The target is a bacterial phage tail protein, or possibly one domain of it: MAAKNETLINGVQLTASAVALYTSPVNGAGTRVVAFTATNSSAGTETYTLHVVPSGGSADSTNVLVKAKSLITNEDDEPVAIINHLIPPGGTISVLASTTLTIAVRASGIEFT

The starting binder is a nanobody of 126 residues: QVQLQESGGGLVQAGGSLTLSCAVSGLTSSDALIGWFRQAPGKEREFVAAIEWLDGYTYYTDSVKGRFTISRDNAKNTVFLQMNSLKPEDTAVYYCAAEDPWDYFSIADPDKYDYWGQGTQVTVSS

Here is the predicted structure of the unmutated complex.
């Protein structure tokens, strides 16, 4: 089994619908999230919602890790719920914001093969 | 069975305000999402705002944040879109839509909403 440091999400502004921003390789042994940052650079308070979705699944209440967590202008967050979380093969990190293009996220971790 | 009826559209000068209403009936679960979409001539329907029926969390497209507010009054089974600081670019037919039940992937996707109102015209003159 090999381990490789990876940028999982290379900086992106969120949309109001959840989007799979990272998919753990289907042929691998999963991914451990080492770091995750959400930052609100917009003029008003916004929220973000964070899911770890199993392969082939939907983002729903059974797989939410952070629900509508408020960030004021220029606030950042590193949610404890996803740090060291294992993303199964084919699973996703799926994230949304209350307003499109207000919150940016970045993540890094270790892919296992 | 889910029925949606919009009202409140009209002609308004730029910088003005309108309140759109959506009367909602026939929801089969409290786990519904009510959204507003708009369609300008020759364009695809675009997401404007949505609200969770049960928990009241709201979602917006960036071009309307700070100007538009979605809200609900569950006692009246009504969802509102308060539109302030209107611009000519806001001119469109505004549709109320429902997804029952819903998921987070489909909030801004018009193809995932199962129920639609007839639409109400909003015209913003310069």
């Amino acid at each position: 089994m090999a381990a490789k440091n990876e940028t999982l999400i290379n900086g992106v502004q969120l949309t109001a619908s959840a989007v799979a921003l990272y998919t753990s390789p289907v042929n691998g042994a999963g991914t451990r999230v080492v770091a995750f940052t959400a930052t609100n650079s917009s003029a008003g308070t916004e929220t973000y919602t964070l899911h770890v979705v199993p392969s082939g699944g939907s983002a729903d209440s059974t797989n939410v890790l952070v629900k509508a967590k408020s960030l004021i202008t220029n606030e950042d967050d590193e949610p404890v719920a996803i740090i060291n979380h294992l993303i199964p093969p084919g699973g996703t990190i799926s994230v949304l914001a209350s307003t499109t293009l207000t919150i940016a996220v970045r993540a890094s971790g270790i892919e296992f093969t | 069975q889910v029925q949606l009826q919009e009202s409140g559209g009209g002609l308004v000068q730029a910088g003005g305000s309108l309140t759109l209403s959506c009367a909602v009936s026939g929801l089969t679960s409290s786990d519904a999402l009510i959204g507003w979409f708009r369609q300008a001539p020759g364009k695809e329907r675009e997401f404007v705002a949505a609200i969770e029926w049960l928990d009241g969390y709201t979602y917006y497209t960036d071009s309307v944040k700070g100007r538009f507010t979605i809200s609900r009054d569950n006692a009246k089974n009504t969802v509102f879109l308060q539109m302030n600081s209107l611009k000519p670019e806001d001119t469109a037919v505004y549709y109320c839509a429902a997804e029952d039940p819903w998921d987070y992937f489909s909030i801004a996707d018009p193809d995932k909403y199962d129920y639609w109102g007839q639409g109400t015209q909003v015209t913003v003159s310069s």

The site combines the target's loops at Thr15–Ala18, Ser58–Ser61 and Ser98–Leu101 with strand residues such as His51, Lys67 and Leu96. The nanobody's CDR3 loop lies against the first two loops, CDR2 meets Lys67 and Leu96, and framework residue Tyr60 pairs its backbone with the third loop. Numbering runs sequentially along each chain, with no antibody scheme.

Every structure and binding outcome here is computed, and none is measured. Each design makes replacements in the nanobody and is compared with the best so far, the working design.

We begin with Glu99Lys/Ala108Asp in CDR3. Glu99 has no lasting target contact, while Ala108 hydrogen-bonds through its backbone to the target's Ser17. The pair is predicted to help binding and becomes the working design. Lys99 also stays clear, but Asp108 keeps the backbone bond, nestles against Ala16 and Ser17, and adds hydrogen bonds to both. A short carboxylate plausibly suits this loop's donors, though either replacement could contribute.

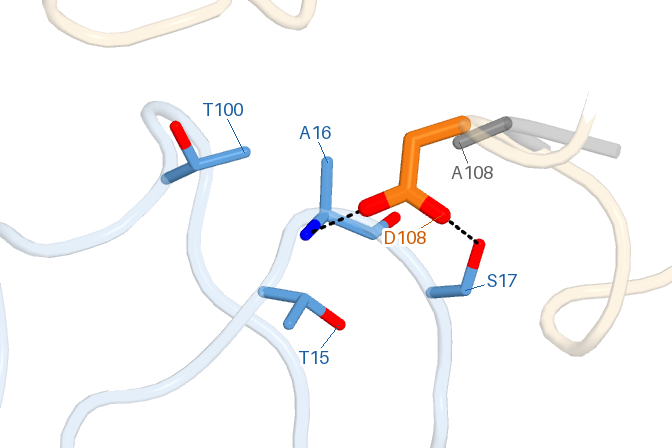
Ala108Asp beside the target's Ala16 and Ser17, with the old side chain gray, the new one orange and target residues blue. Each close-up shows one of several predicted models, with close polar atoms joined by dashes; the text follows the consensus of the predictions, so the two can differ.

Ile107Phe alters a CDR3 residue that rests on the target's Ala16 and bonds through its backbone to Ser17. The modelled complex appears far less stable, so Ile107 stays. No reliable binding arrangement emerges, perhaps because the ring is too bulky so close to the target's backbone.

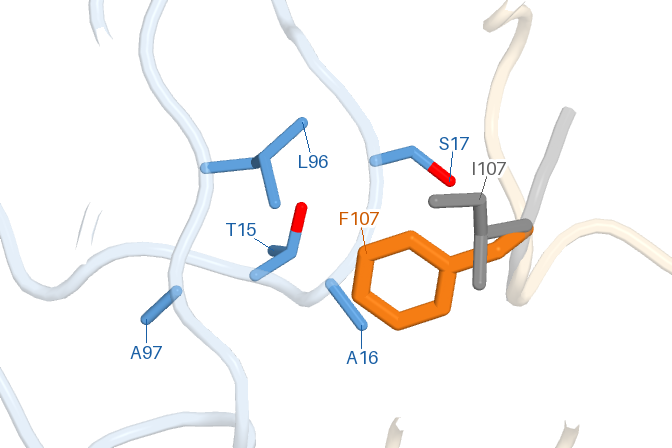
Ile107Phe laid onto the earlier design's pose, near the target's Ala16, Ser17 and Leu96.

Thr58Ile changes a CDR2 residue that only grazes the target's Ser98. The predicted interaction is about as strong as before, and Thr58 stays. Isoleucine makes the same glancing contact, suggesting that this side chain has little to do at the interface.

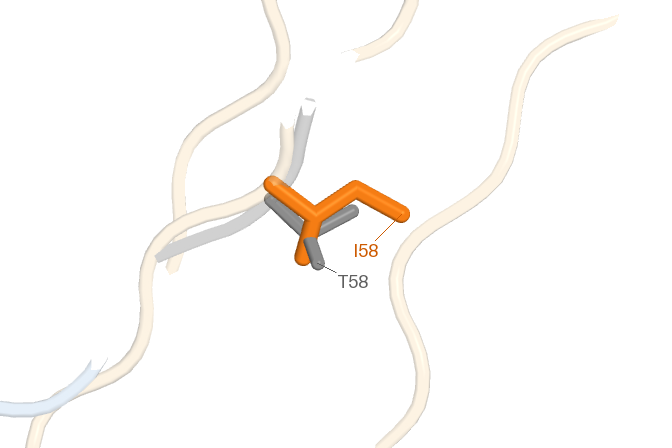
Thr58Ile, with no target residue close enough to be drawn.

Next is Tyr104Arg/Asp108Ala. In CDR3, Tyr104 lies against the target's His51, Ala59, Asp60 and Leu96 and hydrogen-bonds to Ala18 and Lys67, while Asp108 holds Ala16 and Ser17. The pair is predicted to hurt binding and is dropped. The model cannot place this nanobody with confidence. Arginine may sit badly beside the positive Lys67, but the aspartate's bonds are removed too, so the blame cannot be divided.

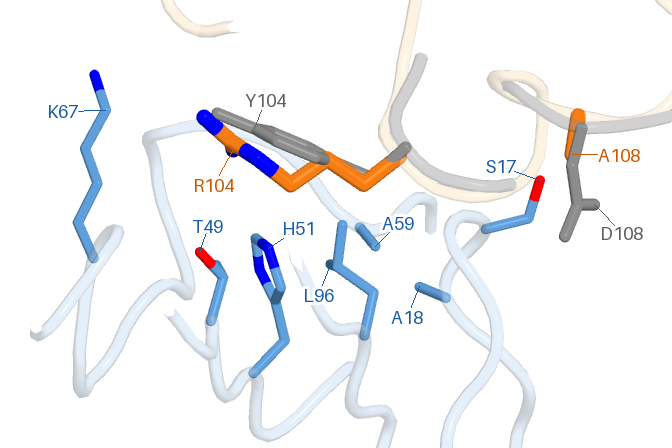
Tyr104Arg/Asp108Ala, with the target's Ser17, Ala18, His51, Lys67 and Leu96.

Ile107Leu/Asp108Tyr replaces neighbors that both touch the target's Ala16 and Ser17. The computed complex appears much less stable, and neither replacement is kept. Its geometry is uncertain. Leucine branches differently from isoleucine and tyrosine is far larger than aspartate, so either could disturb a close fit.

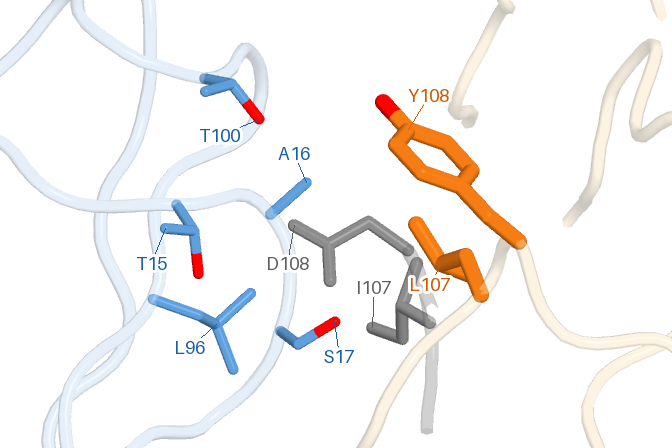
Ile107Leu/Asp108Tyr near the target's Thr15, Ala16 and Ser17.

Tyr59Leu swaps the CDR2 ring that covers the target's Leu96 and Ser98. This makes the predicted interaction far weaker, so Tyr59 remains. No dependable structure results. Leucine is hydrophobic too, which suggests that the patch needs the ring's reach and flat face.

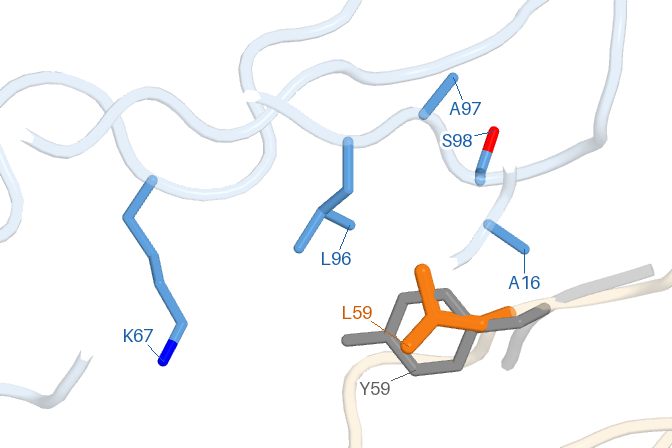
Tyr59Leu beside the target's Leu96, Ala97 and Ser98.

Phe105Glu changes a CDR3 residue that lies on the target's Ala18, Ser58 and Ala59, with a backbone bond to Ser17. It is predicted to help binding greatly and joins the working design. Glu105 still leans on Ser58 and Ala59, and now hydrogen-bonds to the backbone of Ala59. This loop of small residues probably rewards a polar partner more than a large hydrophobic ring.

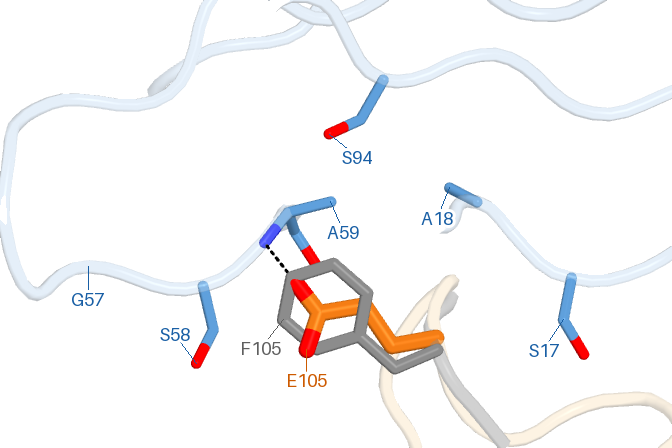
Phe105Glu with the target's Ala18, Ser58 and Ala59.

Asp103Pro replaces a CDR3 residue that just brushes the target's Ala59. The modelled complex appears less stable, and proline is set aside. It does settle against Ser58, but contacts shift elsewhere: the nanobody's Phe47 leaves Ala16, Tyr59 leaves Ser98, and Lys65 finds new partners. Proline's rigid backbone may reshape the loop and tilt the binder.

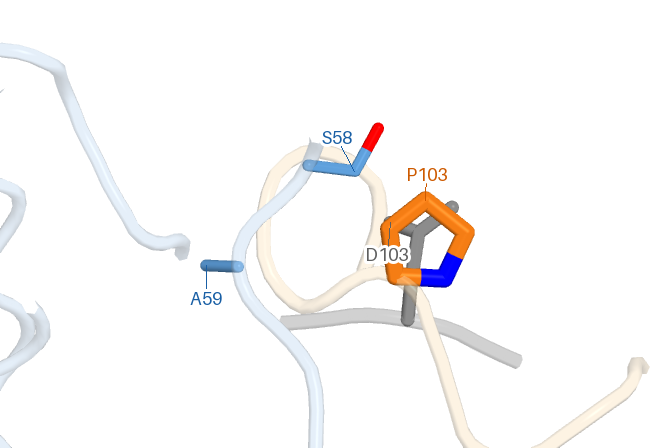
Asp103Pro next to the target's Ser58 and Ala59.

Tyr57Asn removes a CDR2 ring that rests on the target's Lys67 and Ala68. The predicted interaction is weaker, so Tyr57 stays. Asparagine makes no lasting contact, and the salt bridge from the nanobody's Glu52 to Lys67 disappears. The ring may help hold that flexible lysine in place.

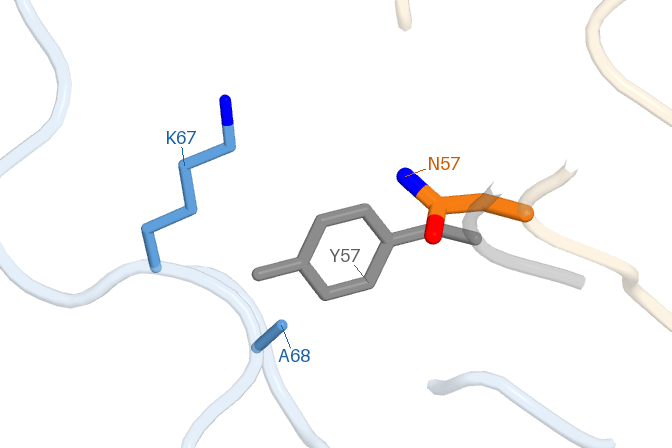
Tyr57Asn with the target's Lys67 and Ala68.

Asp103Val returns to the aspartate at the edge of the target's Ala59. It is predicted to help binding and is carried forward. Val103 sits against Ser58, while the nanobody's Glu105 and Asp108 gain hydrogen bonds to Ser17. Proline also reached Ser58, so that contact alone is not the explanation. Valine may shed a charge near the target's Asp60 without proline's backbone constraint.

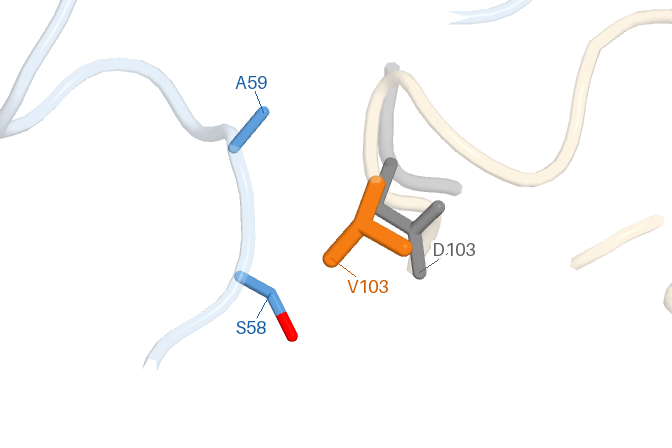
Asp103Val next to the target's Ser58 and Ala59.

In Glu105Asp/Ile107Leu, the glutamate bridges the target's Ser17 and Ala59, and the isoleucine touches Ala16 and Ser17. The computed complex appears far less stable, and both originals remain. No trustworthy arrangement is found. Aspartate may fall short of Ala59, but leucine also featured in an earlier large loss, and neither is tested alone.

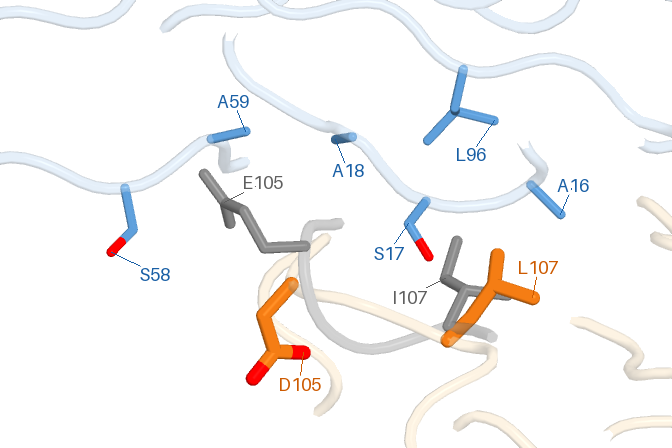
Glu105Asp/Ile107Leu with the target's Ala16, Ser17, Ser58 and Ala59.

Asp100Glu/Ser106Thr involves a CDR3 aspartate with no lasting target contact and a serine that skims the target's Ser17. The predicted interaction is stronger, and both enter the working design. Glu100 stays clear and Thr106 still only skims Ser17, so the contacts do not explain the gain.

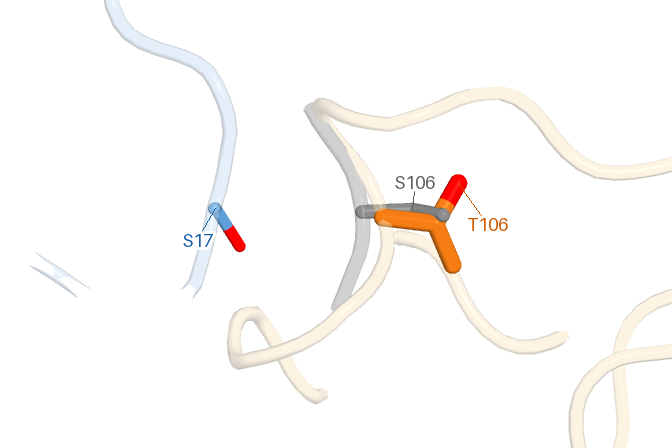
Ser106Thr beside the target's Ser17.

Val103Asp/Glu105Phe restores the starting residues where valine meets the target's Ser58 and glutamate bonds to Ala59. The pair is predicted to hurt binding and is dropped. Asp103 gains a hydrogen bond to Ser58, while Phe105 covers the same surface as glutamate but lacks the bond to Ala59. The result agrees with the earlier single replacements and shows that a new hydrogen bond need not mean a better design.

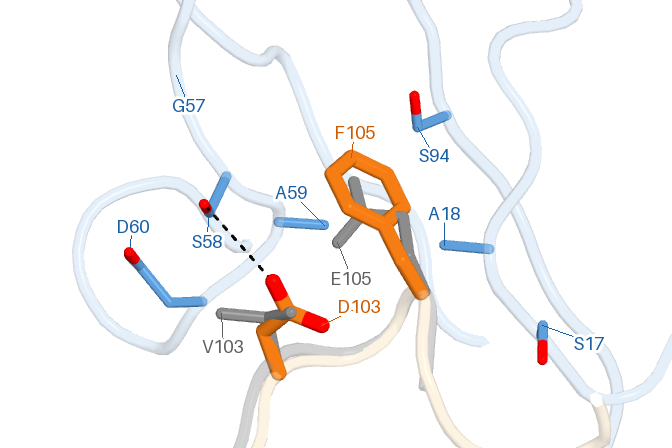
Val103Asp/Glu105Phe with the target's Ala18, Ser58, Ala59 and Asp60.

Tyr59Thr/Val103Leu alters the ring over the target's Leu96 and Ser98 and the valine on Ser58. The modelled complex appears much less stable, so neither is adopted. Leu103 still meets Ser58, but Thr59 keeps only Ser98, and the nanobody's Tyr57 and Ile107 slip off Lys67 and Ala16. Given the result for Tyr59Leu, the missing ring is the likelier cause, though Leu103 may contribute.

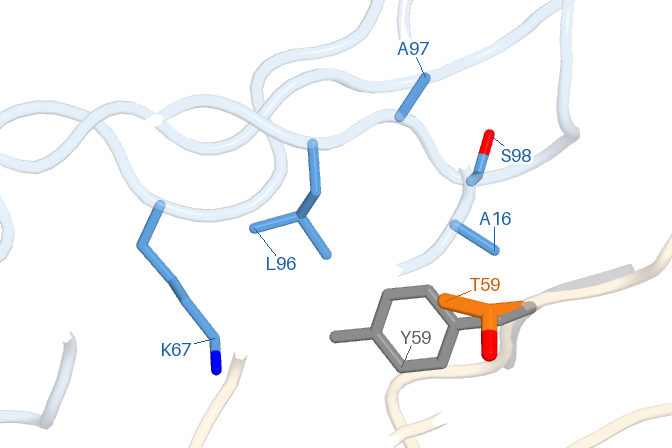
Tyr59Thr near the target's Leu96, Ala97 and Ser98.

Tyr104Ile replaces a residue that now contacts the target's Thr49, His51, Ala59, Asp60 and Leu96 and hydrogen-bonds to Ala18, Ala59 and Lys67. The predicted interaction is far weaker, and Tyr104 stays. Isoleucine hardly reaches Ala59, and the nanobody's Val103 and Glu105 come away from Ser58. The tyrosine seems to anchor CDR3, its ring filling the space and its hydroxyl reaching the lysine.

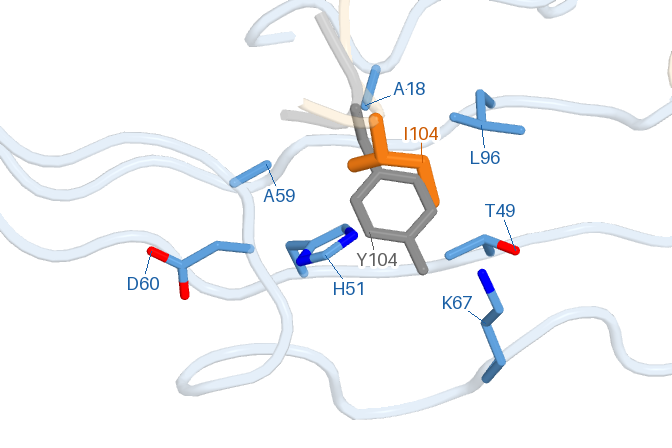
Tyr104Ile among the target's Thr49, His51, Ala59, Lys67 and Leu96.

Tyr57Ile/Tyr59Val exchanges the rings on the target's Lys67 and Ala68 and on Leu96 and Ser98. The pair is predicted to hurt binding badly and is discarded. Ile57 keeps its predecessor's partners, but Val59 trades Leu96 for Ala16, and CDR3 loses contacts with Ala16 and Ser17 despite a new salt bridge from the nanobody's Asp55 to Lys67. Leaving Leu96 uncovered may again be the problem, though the replacements are not separated.

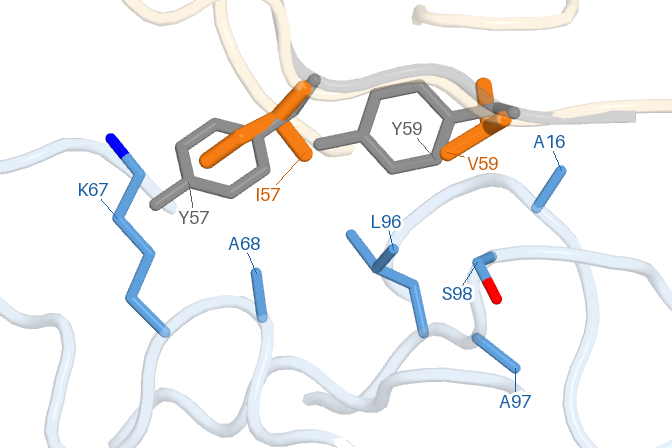
Tyr57Ile/Tyr59Val with the target's Lys67, Ala68, Leu96 and Ser98.

Asp108His changes the residue hydrogen-bonded to the target's Ala16 and Ser17. The computed complex appears far less stable, so Asp108 remains. Histidine merely rests on Ala16, and the nanobody's Tyr59 lifts off Leu96 and Ser98. A larger, mostly neutral ring apparently cannot reproduce the carboxylate's bonds, and the disturbance spreads.

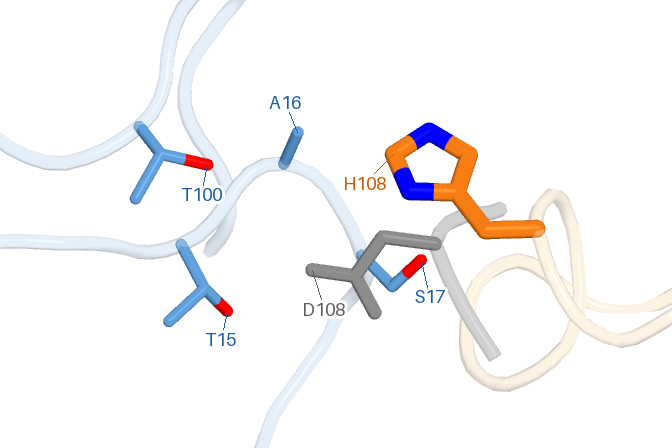
Asp108His beside the target's Thr15, Ala16 and Ser17.

Glu52Asp/Thr106Gly shortens the CDR2 side chain that forms a salt bridge with the target's Lys67 and removes the one skimming Ser17. The predicted interaction is much weaker, and both are dropped. The nanobody's placement becomes uncertain. Aspartate may not reach the lysine, glycine may loosen CDR3, or both.

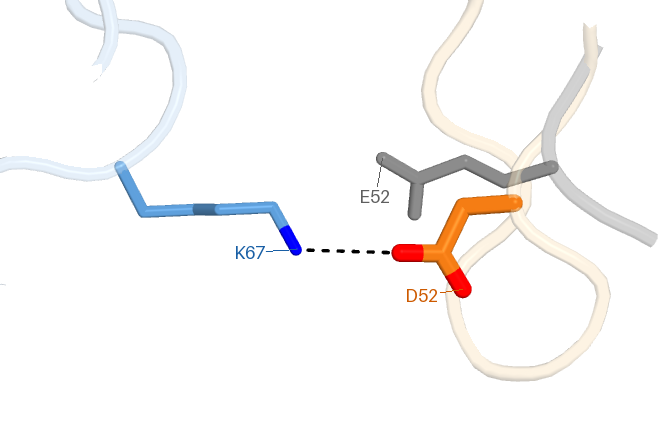
Glu52Asp with the target's Lys67.

The best design overall carries Glu99Lys/Asp100Glu/Asp103Val/Phe105Glu/Ser106Thr/Ala108Asp, all in CDR3. It is predicted to bind far better than the start, with a confidently modelled interface: QVQLQESGGGLVQAGGSLTLSCAVSGLTSSDALIGWFRQAPGKEREFVAAIEWLDGYTYYTDSVKGRFTISRDNAKNTVFLQMNSLKPEDTAVYYCAAKEPWVYETIDDPDKYDYWGQGTQVTVSS

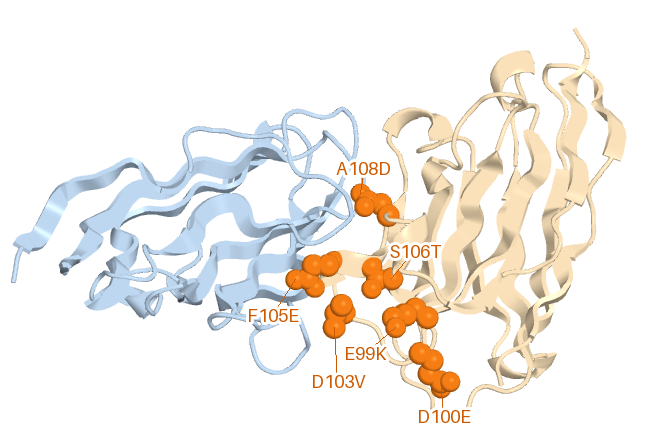
The whole final complex, with the target pale blue, the binder pale orange and side chains that differ from the start as orange spheres.

For this target, the predictions favor tyrosines over the strand surface: the binder's Tyr104 among His51, Leu96 and Lys67, Tyr59 on Leu96, and Tyr57 against Lys67, beside the salt bridge from Glu52. Along the target's loops, they favor acidic side chains that reach the backbone, with Glu105 at Ala59 and Asp108 at Ala16 and Ser17. Compact, branched residues suit the adjoining binder positions, valine at 103 and isoleucine at 107. The framework's Tyr60, Asp62 and Lys65 hold the target's Ser98–Leu101 loop and Glu46, although no design tests them.

The predictions argue against giving up those tyrosines, putting rings at binder positions 105, 107 or 108, and placing proline at 103. Shortening Glu52 or Glu105 and using leucine at 107 also look risky, though these are only tried alongside other replacements.